Interface changes in a minibinder against a CsbD-like protein

The target was a CsbD-like domain-containing protein from Pseudonocardiaceae.

Target sequence: MTDRRDTSAEGFKGAVEDIKGKVKETAGTFAGNDSMEREGKAQQEKATAQQKIAEKEADAERARAKADEREARERREQ

Starting binder sequence: SPNYSPVDRAIVADLSRDFKPILRVVFKTLDAKGGPPPSRAAHHAFLRLIAVVRAIAEDKELHRMLNEAERKINRRAQ

Structure prediction before any mutation:
Amino acid sequence: MTDRRDTSAEGFKGAVEDIKGKVKETAGTFAGNDSMEREGKAQQEKATAQQKIAEKEADAERARAKADEREARERREQ
Amino acid sequence: SPNYSPVDRAIVADLSRDFKPILRVVFKTLDAKGGPPPSRAAHHAFLRLIAVVRAIAEDKELHRMLNEAERKINRRAQ
Repeated sequence: MTDRRDTSAEGFKGAVEDIKGKVKETAGTFAGNDSMEREGKAQQEKATAQQKIAEKEADAERARAKADEREARERREQ
Repeated sequence: SPNYSPVDRAIVADLSRDFKPILRVVFKTLDAKGGPPPSRAAHHAFLRLIAVVRAIAEDKELHRMLNEAERKINRRAQ
């Protein structure tokens, strides 16, 4: 299992949101509160989706940078 | 509590604000007469999450509540 969080505020926020969801789910199970348990699960799923979006956006940025670099190199070599 | 950037501190403060009502639900459950106690696994899971939240939170009231929750859970886990 790989932790893909970076050290930026967005990475930390994702980790904290995941912790909040886990706590809410566990407390809901502990207290027999189905609504709180469901809310906690939904919060974890949202945190995971947000992390995936951030990863895809970072990947897109890296791909754009690579394409720009290759375009610049091709111009120099012409 | 760790030294946080202002943005990270705001994120941690948000966690503290949201966790207090969750703990109040847990206290109500632990103080209630009758009903089955939470399982040993649920006690251990919640104790682990308390430790995580204690490590990142700065709110003094939350720390007091976490200490009380830990005491109540340990008493019931015997």

Nothing here was measured: every structure and every outcome is a computed prediction.

Trial 1. L30G ranked worse than its parent, the starting design. Binder Leu30, in the first helix, had rested against target Phe30, and the variant could not be placed reliably on the target. Glycine removes that hydrophobic side chain and also tends to loosen a helix, either of which could account for the loss.

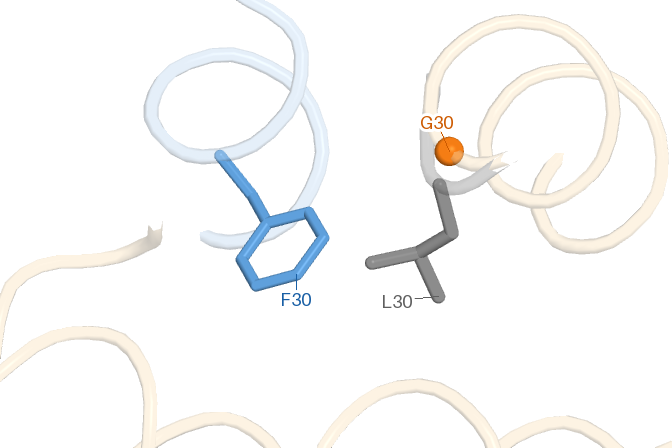
L30G laid onto the parent's pose beside target Phe30, with the old side chain in gray, the new one in orange and the target in blue. These views use one predicted model apiece and draw its polar contacts as dashes; only those that persist from model to model count as bonds in the text.

Trial 2. With D8I/I11M/L15Q, predicted affinity fell. In the parent, binder Asp8, Ile11 and Leu15 together covered target Phe12, Lys13, Val16 and Lys20. The variant gave no dependable binding geometry. A polar glutamine beside target Val16 may have been costly, but its effect could not be separated from the other changes.

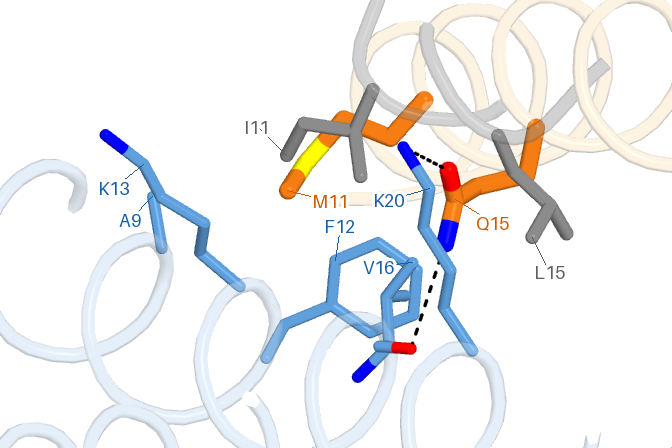
I11M and L15Q with target Ala9, Phe12, Lys13, Val16 and Lys20.

Trial 3. I11W ranked lower. Binder Ile11 had fitted against target Phe12, Lys13 and Val16, whereas with tryptophan the arrangement of the complex was uncertain. The indole ring was probably too bulky for this spot on the target helix.

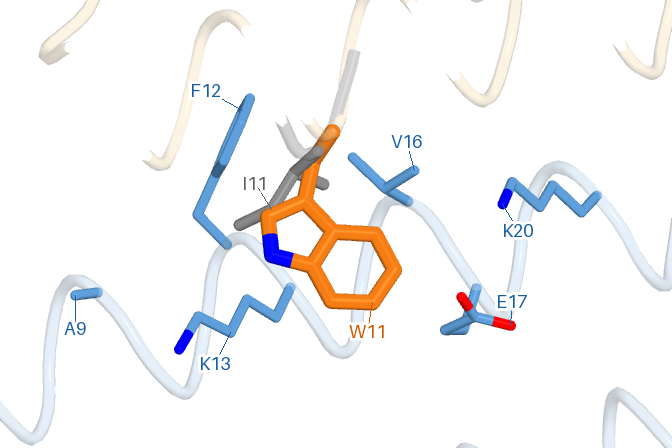
I11W among target Phe12, Lys13, Val16 and their neighbours.

Trial 4. D8M/I11D/V53L ranked below the parent. Binder Asp8 and Ile11 had shared target Phe12, while binder Val53, in the second helix, only grazed target Ile19 and Val23. No trustworthy pose emerged. Aspartate at position 11 would put a charge against a largely nonpolar patch, a plausible penalty that was not tested alone.

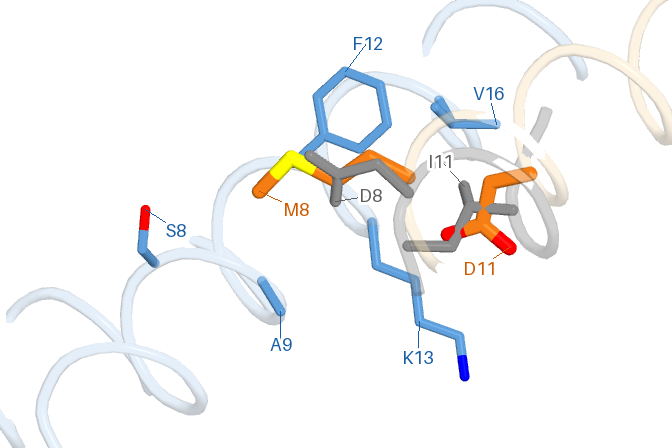
I11D and D8M near target Ser8, Ala9, Phe12, Lys13 and Val16.

Trial 5. D8Q left the ranking about the same, and the parent was retained. Binder Gln8 lay against target Phe12 just as Asp8 had, so this contact did not appear to depend on a negative charge.

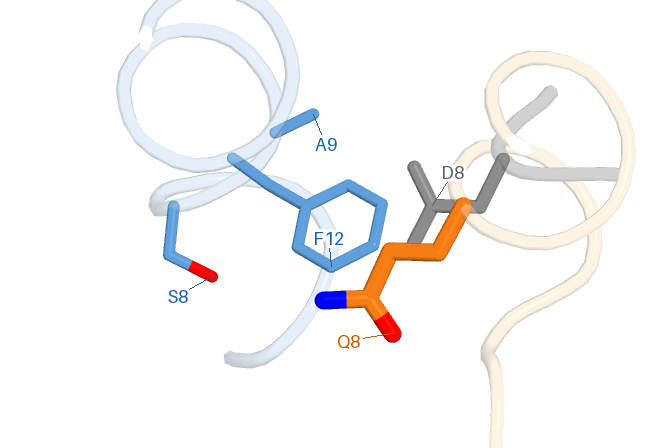
D8Q beside target Ser8, Ala9 and Phe12.

Trial 6. Predicted affinity dropped with T29M. Binder Thr29 had touched target Ala31, and the methionine variant had no reliable placement. A long side chain may not fit where the binder's first helix passes so small a target residue.

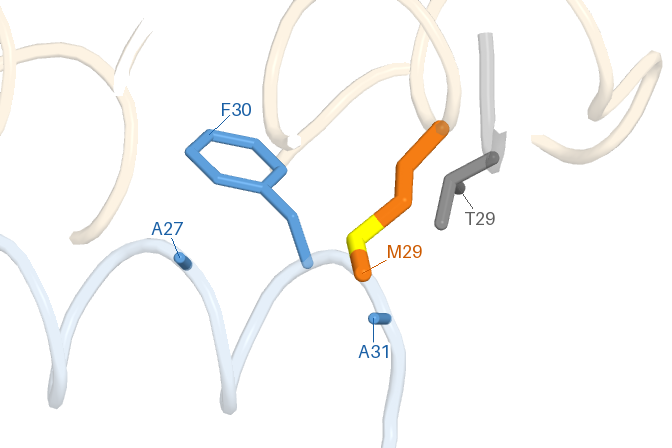
T29M with target Ala27, Phe30 and Ala31.

Trial 7. D14P/I22L/F46V ranked worse. Binder Asp14 had formed a salt bridge with target Lys20, though close to the like charge of target Glu17. Binder Ile22 had met target Lys24, and binder Phe46 had met target Thr26 and Ala27. The new contacts could not be established. Proline would remove the bridge and could distort the first helix, but either accompanying change might also have hurt.

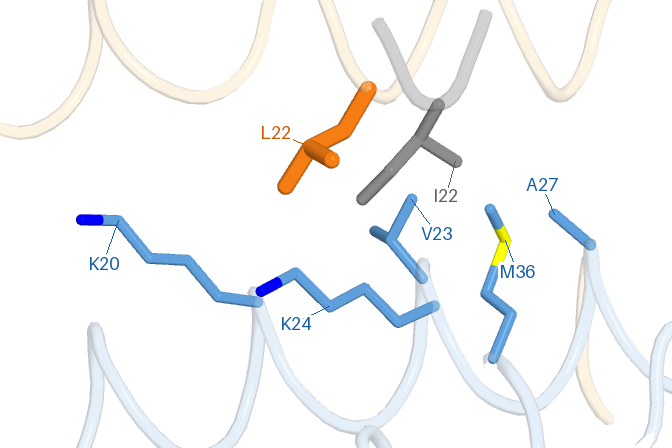
I22L amid target Lys20, Val23, Lys24, Ala27 and Met36.

Trial 8. I11Y/D18T/L49F lowered predicted affinity. The variant, whose pose was unresolved, gave up the charge with which binder Asp18 had paired with target Lys20. It also put aromatic rings where binder Ile11 had faced target Phe12 and binder Leu49 had faced target Lys22, Val23 and Thr26. Crowding at position 11 would agree with trial 3, although no single cause was isolated.

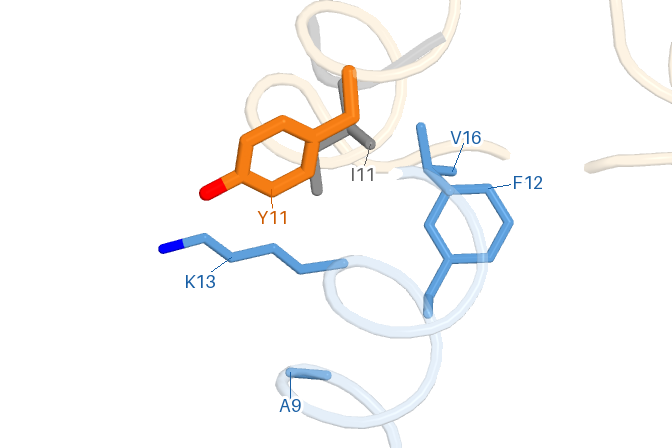
I11Y next to target Ala9, Phe12, Lys13 and Val16.

Trial 9. L15M ranked about level with the starting design, which remained the parent. Binder Met15 kept leucine's contacts with target Val16 and Lys20, as might be expected of a similarly sized hydrophobic residue. Elsewhere, binder His43 lost contact with target Phe30 at no evident cost.

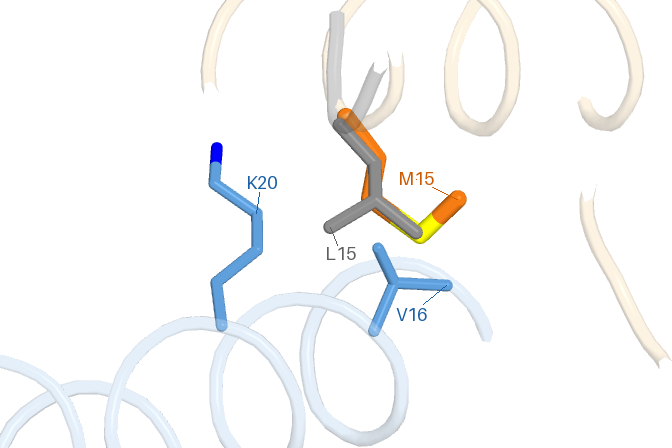
L15M with target Val16 and Lys20.

Trial 10. D8Q/L15M/L49R ranked higher and became the parent. Binder Gln8 stayed on target Phe12, and binder Met15 retained target Val16 but not Lys20. Binder Arg49 lay along target Lys22 and Val23, without leucine's contact to Thr26. Since D8Q and L15M had each been neutral, the gain probably involved L49R, alone or in combination. The contacts did not explain it: the arginine brought a like charge near target Lys22, binder Asp14 lost its salt bridge, and binder His43 left target Phe30.

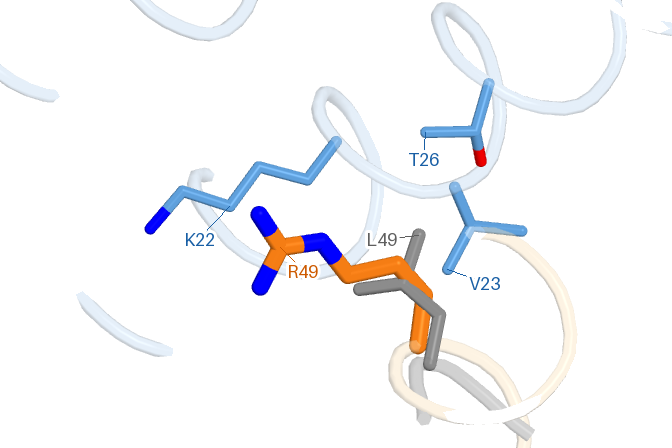
L49R alongside target Lys22, Val23 and Thr26.

Trial 11. F46L raised predicted affinity and was carried forward. In this parent, binder Phe46 only brushed target Val23, Thr26 and Ala27, whereas Leu46 settled against target Thr26, Ala27 and Phe30. The smaller aliphatic side chain seemed to follow this surface better than a rigid ring. Binder Met15 also regained target Lys20, binder Val26 reached target Met36, and binder Thr29 hydrogen-bonded to target Asn33, while binder Asp18 lost its packing against Lys20.

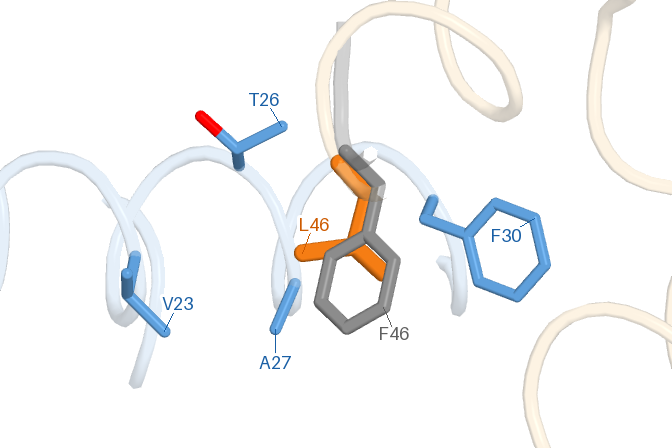
F46L facing target Val23, Thr26, Ala27 and Phe30.

Trial 12. I11H/M15K/L30F ranked far worse. Binder His11 kept target Phe12 but lost Lys13 and Val16, and binder Lys15 kept target Val16 but lost Lys20. The binder's new Phe30 touched target Ala31 as well as target Phe30. Among other shifts, binder Phe19 moved from target Val23 to target Ile19, and the hydrogen bond from binder Thr29 disappeared. Thinner hydrophobic cover and an added positive charge on a lysine-rich surface may have been responsible, though the changes were not separated.

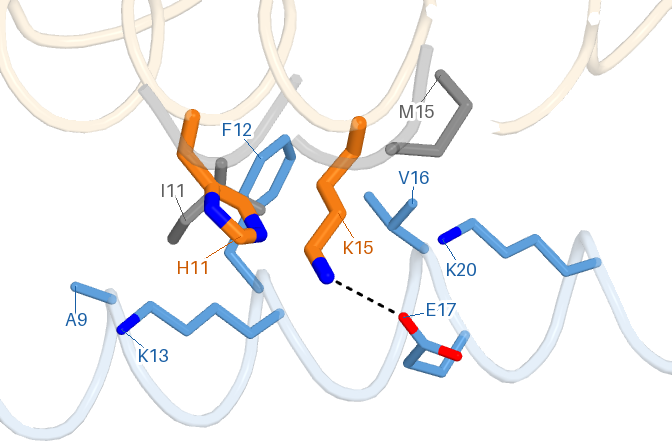
I11H and M15K with target residues including Phe12, Lys13, Val16 and Lys20.

Trial 13. R49D made little difference to the ranking, so arginine stayed. Binder Arg49 had contacted target Ile19, Lys22, Val23 and Thr26. The shorter Asp49 reached only the last two, but it hydrogen-bonded to Thr26 and removed the like charge beside Lys22. Better electrostatics may have offset the reduced packing, although contacts elsewhere shifted too.

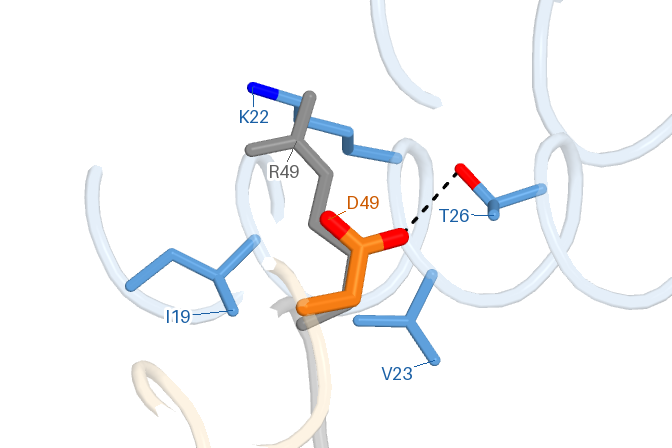
R49D near target Ile19, Lys22, Val23 and Thr26.

Trial 14. Predicted affinity held roughly steady with I11Q, which was not adopted. Binder Gln11 kept target Phe12 and gave up Lys13 and Val16, while binder Asp18 again lay against target Lys20. His11 had lost the same contacts in trial 12, so that loss alone was unlikely to explain the steep fall there.

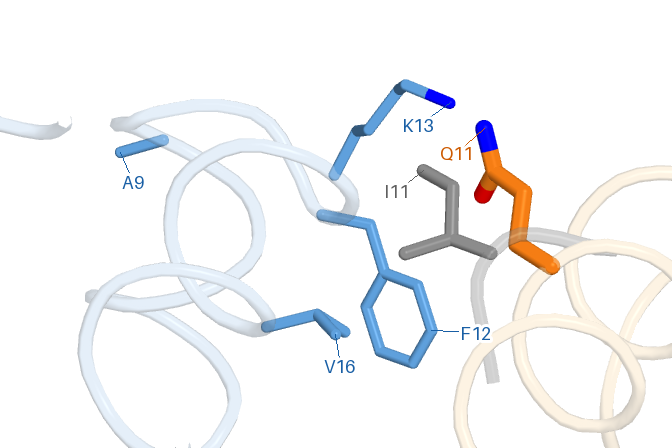
I11Q beside target Ala9, Phe12, Lys13 and Val16.

Trial 15. F19I ranked better, giving a new parent. Binder Ile19 touched target Lys20 and Val23, as phenylalanine had, so its own contacts did not account for the gain. Binder Val26 and Thr29 gained target Phe30, and binder Asp18 gained packing against target Lys20. The links from binder Val26, Thr29 and Leu46 to target Met36, Asn33 and Ala27, respectively, were lost. The more compact side chain may have let the helices seat a little differently.

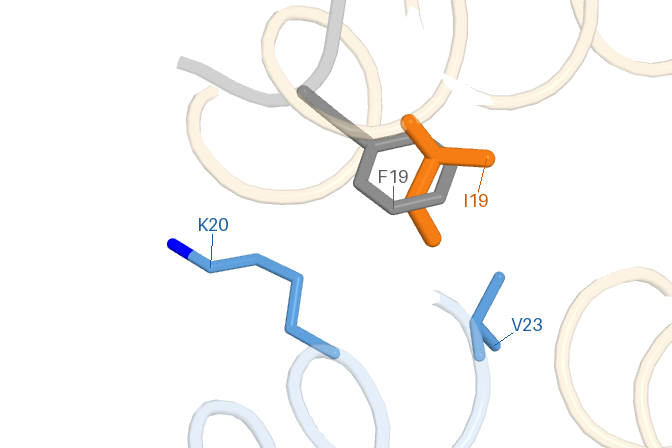
F19I with target Lys20 and Val23.

Trial 16. With D14M/M15I/I19D, predicted affinity fell sharply. All three parent residues had engaged target Lys20, Asp14 through a salt bridge, and binder Met15 and Ile19 had also covered target Val16 and Val23. The variant could not be positioned with any certainty. Losing the bridge and placing a carboxylate against target Val23 were both plausible causes, neither tested alone.

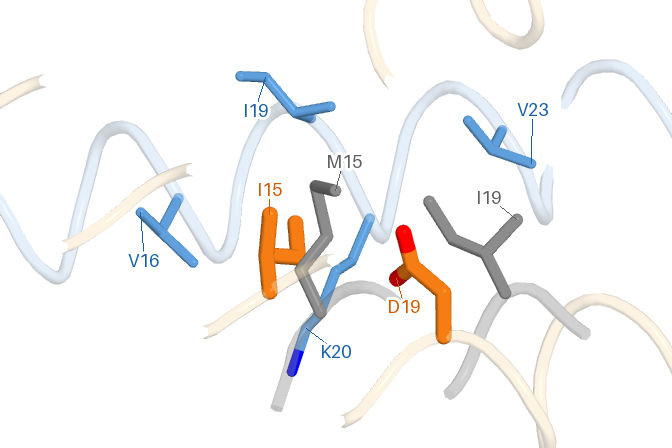
Binder changes M15I and I19D with target Val16, Ile19, Lys20 and Val23.

Trial 17. H43M/L46M/R49E ranked on a par with the parent and was not kept. Binder Met43 preserved histidine's contact with target Phe30, and binder Met46 added target Ala27 to Thr26 and Phe30. Binder Glu49 spanned target Lys22, Val23 and Thr26 like arginine, but lacked the hydrogen bond to Thr26 seen in this parent. Binder Ile22 and Ile73 picked up target Val23 and Phe30, respectively. Much the same surface stayed covered, which may explain the even result.

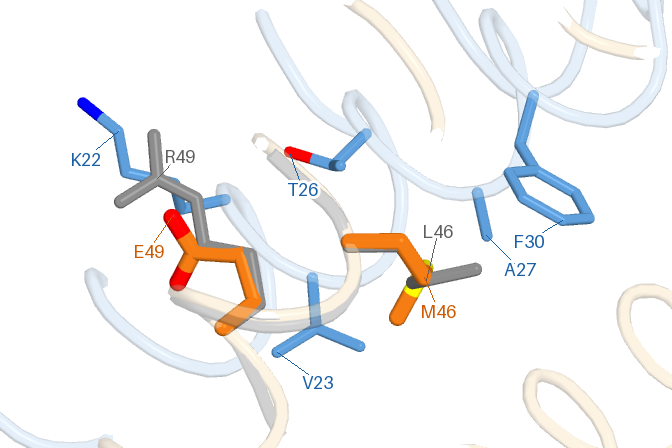
R49E and L46M with target Lys22, Val23, Thr26, Ala27 and Phe30.

The best design overall came from trial 15. It carried D8Q/L15M/F19I/F46L/L49R, ranked far better than the start and had a confidently predicted interface.

Final binder sequence: SPNYSPVQRAIVADMSRDIKPILRVVFKTLDAKGGPPPSRAAHHALLRRIAVVRAIAEDKELHRMLNEAERKINRRAQ

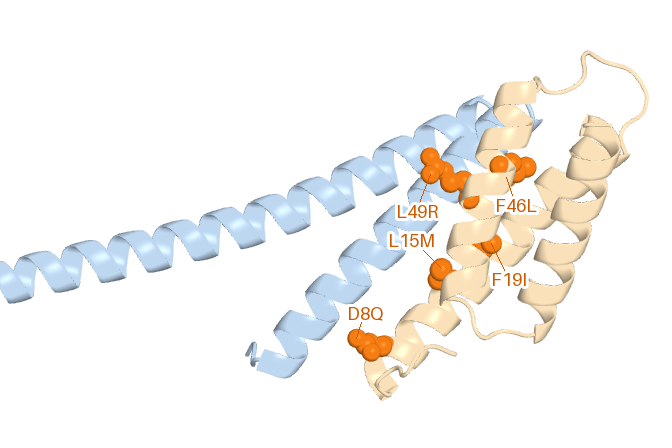
The whole final complex, with the target in pale blue, the binder in pale orange and the side chains that differ from the start as orange spheres.

The predictions favored a binder that laid medium-sized, mostly aliphatic side chains along the target's helical face. Binder Tyr4, Gln8, Ile11 and Val12 gathered around target Phe12. In the middle, binder Met15, Ile19 and Ile22 covered target Val16, Lys20, Val23 and Lys24, while binder Asp14 and Asp18 formed salt bridges with Lys20. At the other end, binder Val26, Thr29, Leu30, His43 and Leu46 helped enclose target Phe30.

The clearest preferences, each shown by a single change, were for isoleucine at binder position 19 and leucine at 46 over phenylalanine. Position 8 accepted aspartate or glutamine, 11 isoleucine or glutamine, and 15 leucine or methionine. Position 49 showed no clear preference between positive and negative charge. The predictions argued against tryptophan at 11, methionine at 29 and glycine at 30. On the weaker evidence of combined changes, they also discouraged proline in the first helix, polar or charged residues at 15 and 19, and removal of the aspartates beside target Lys20.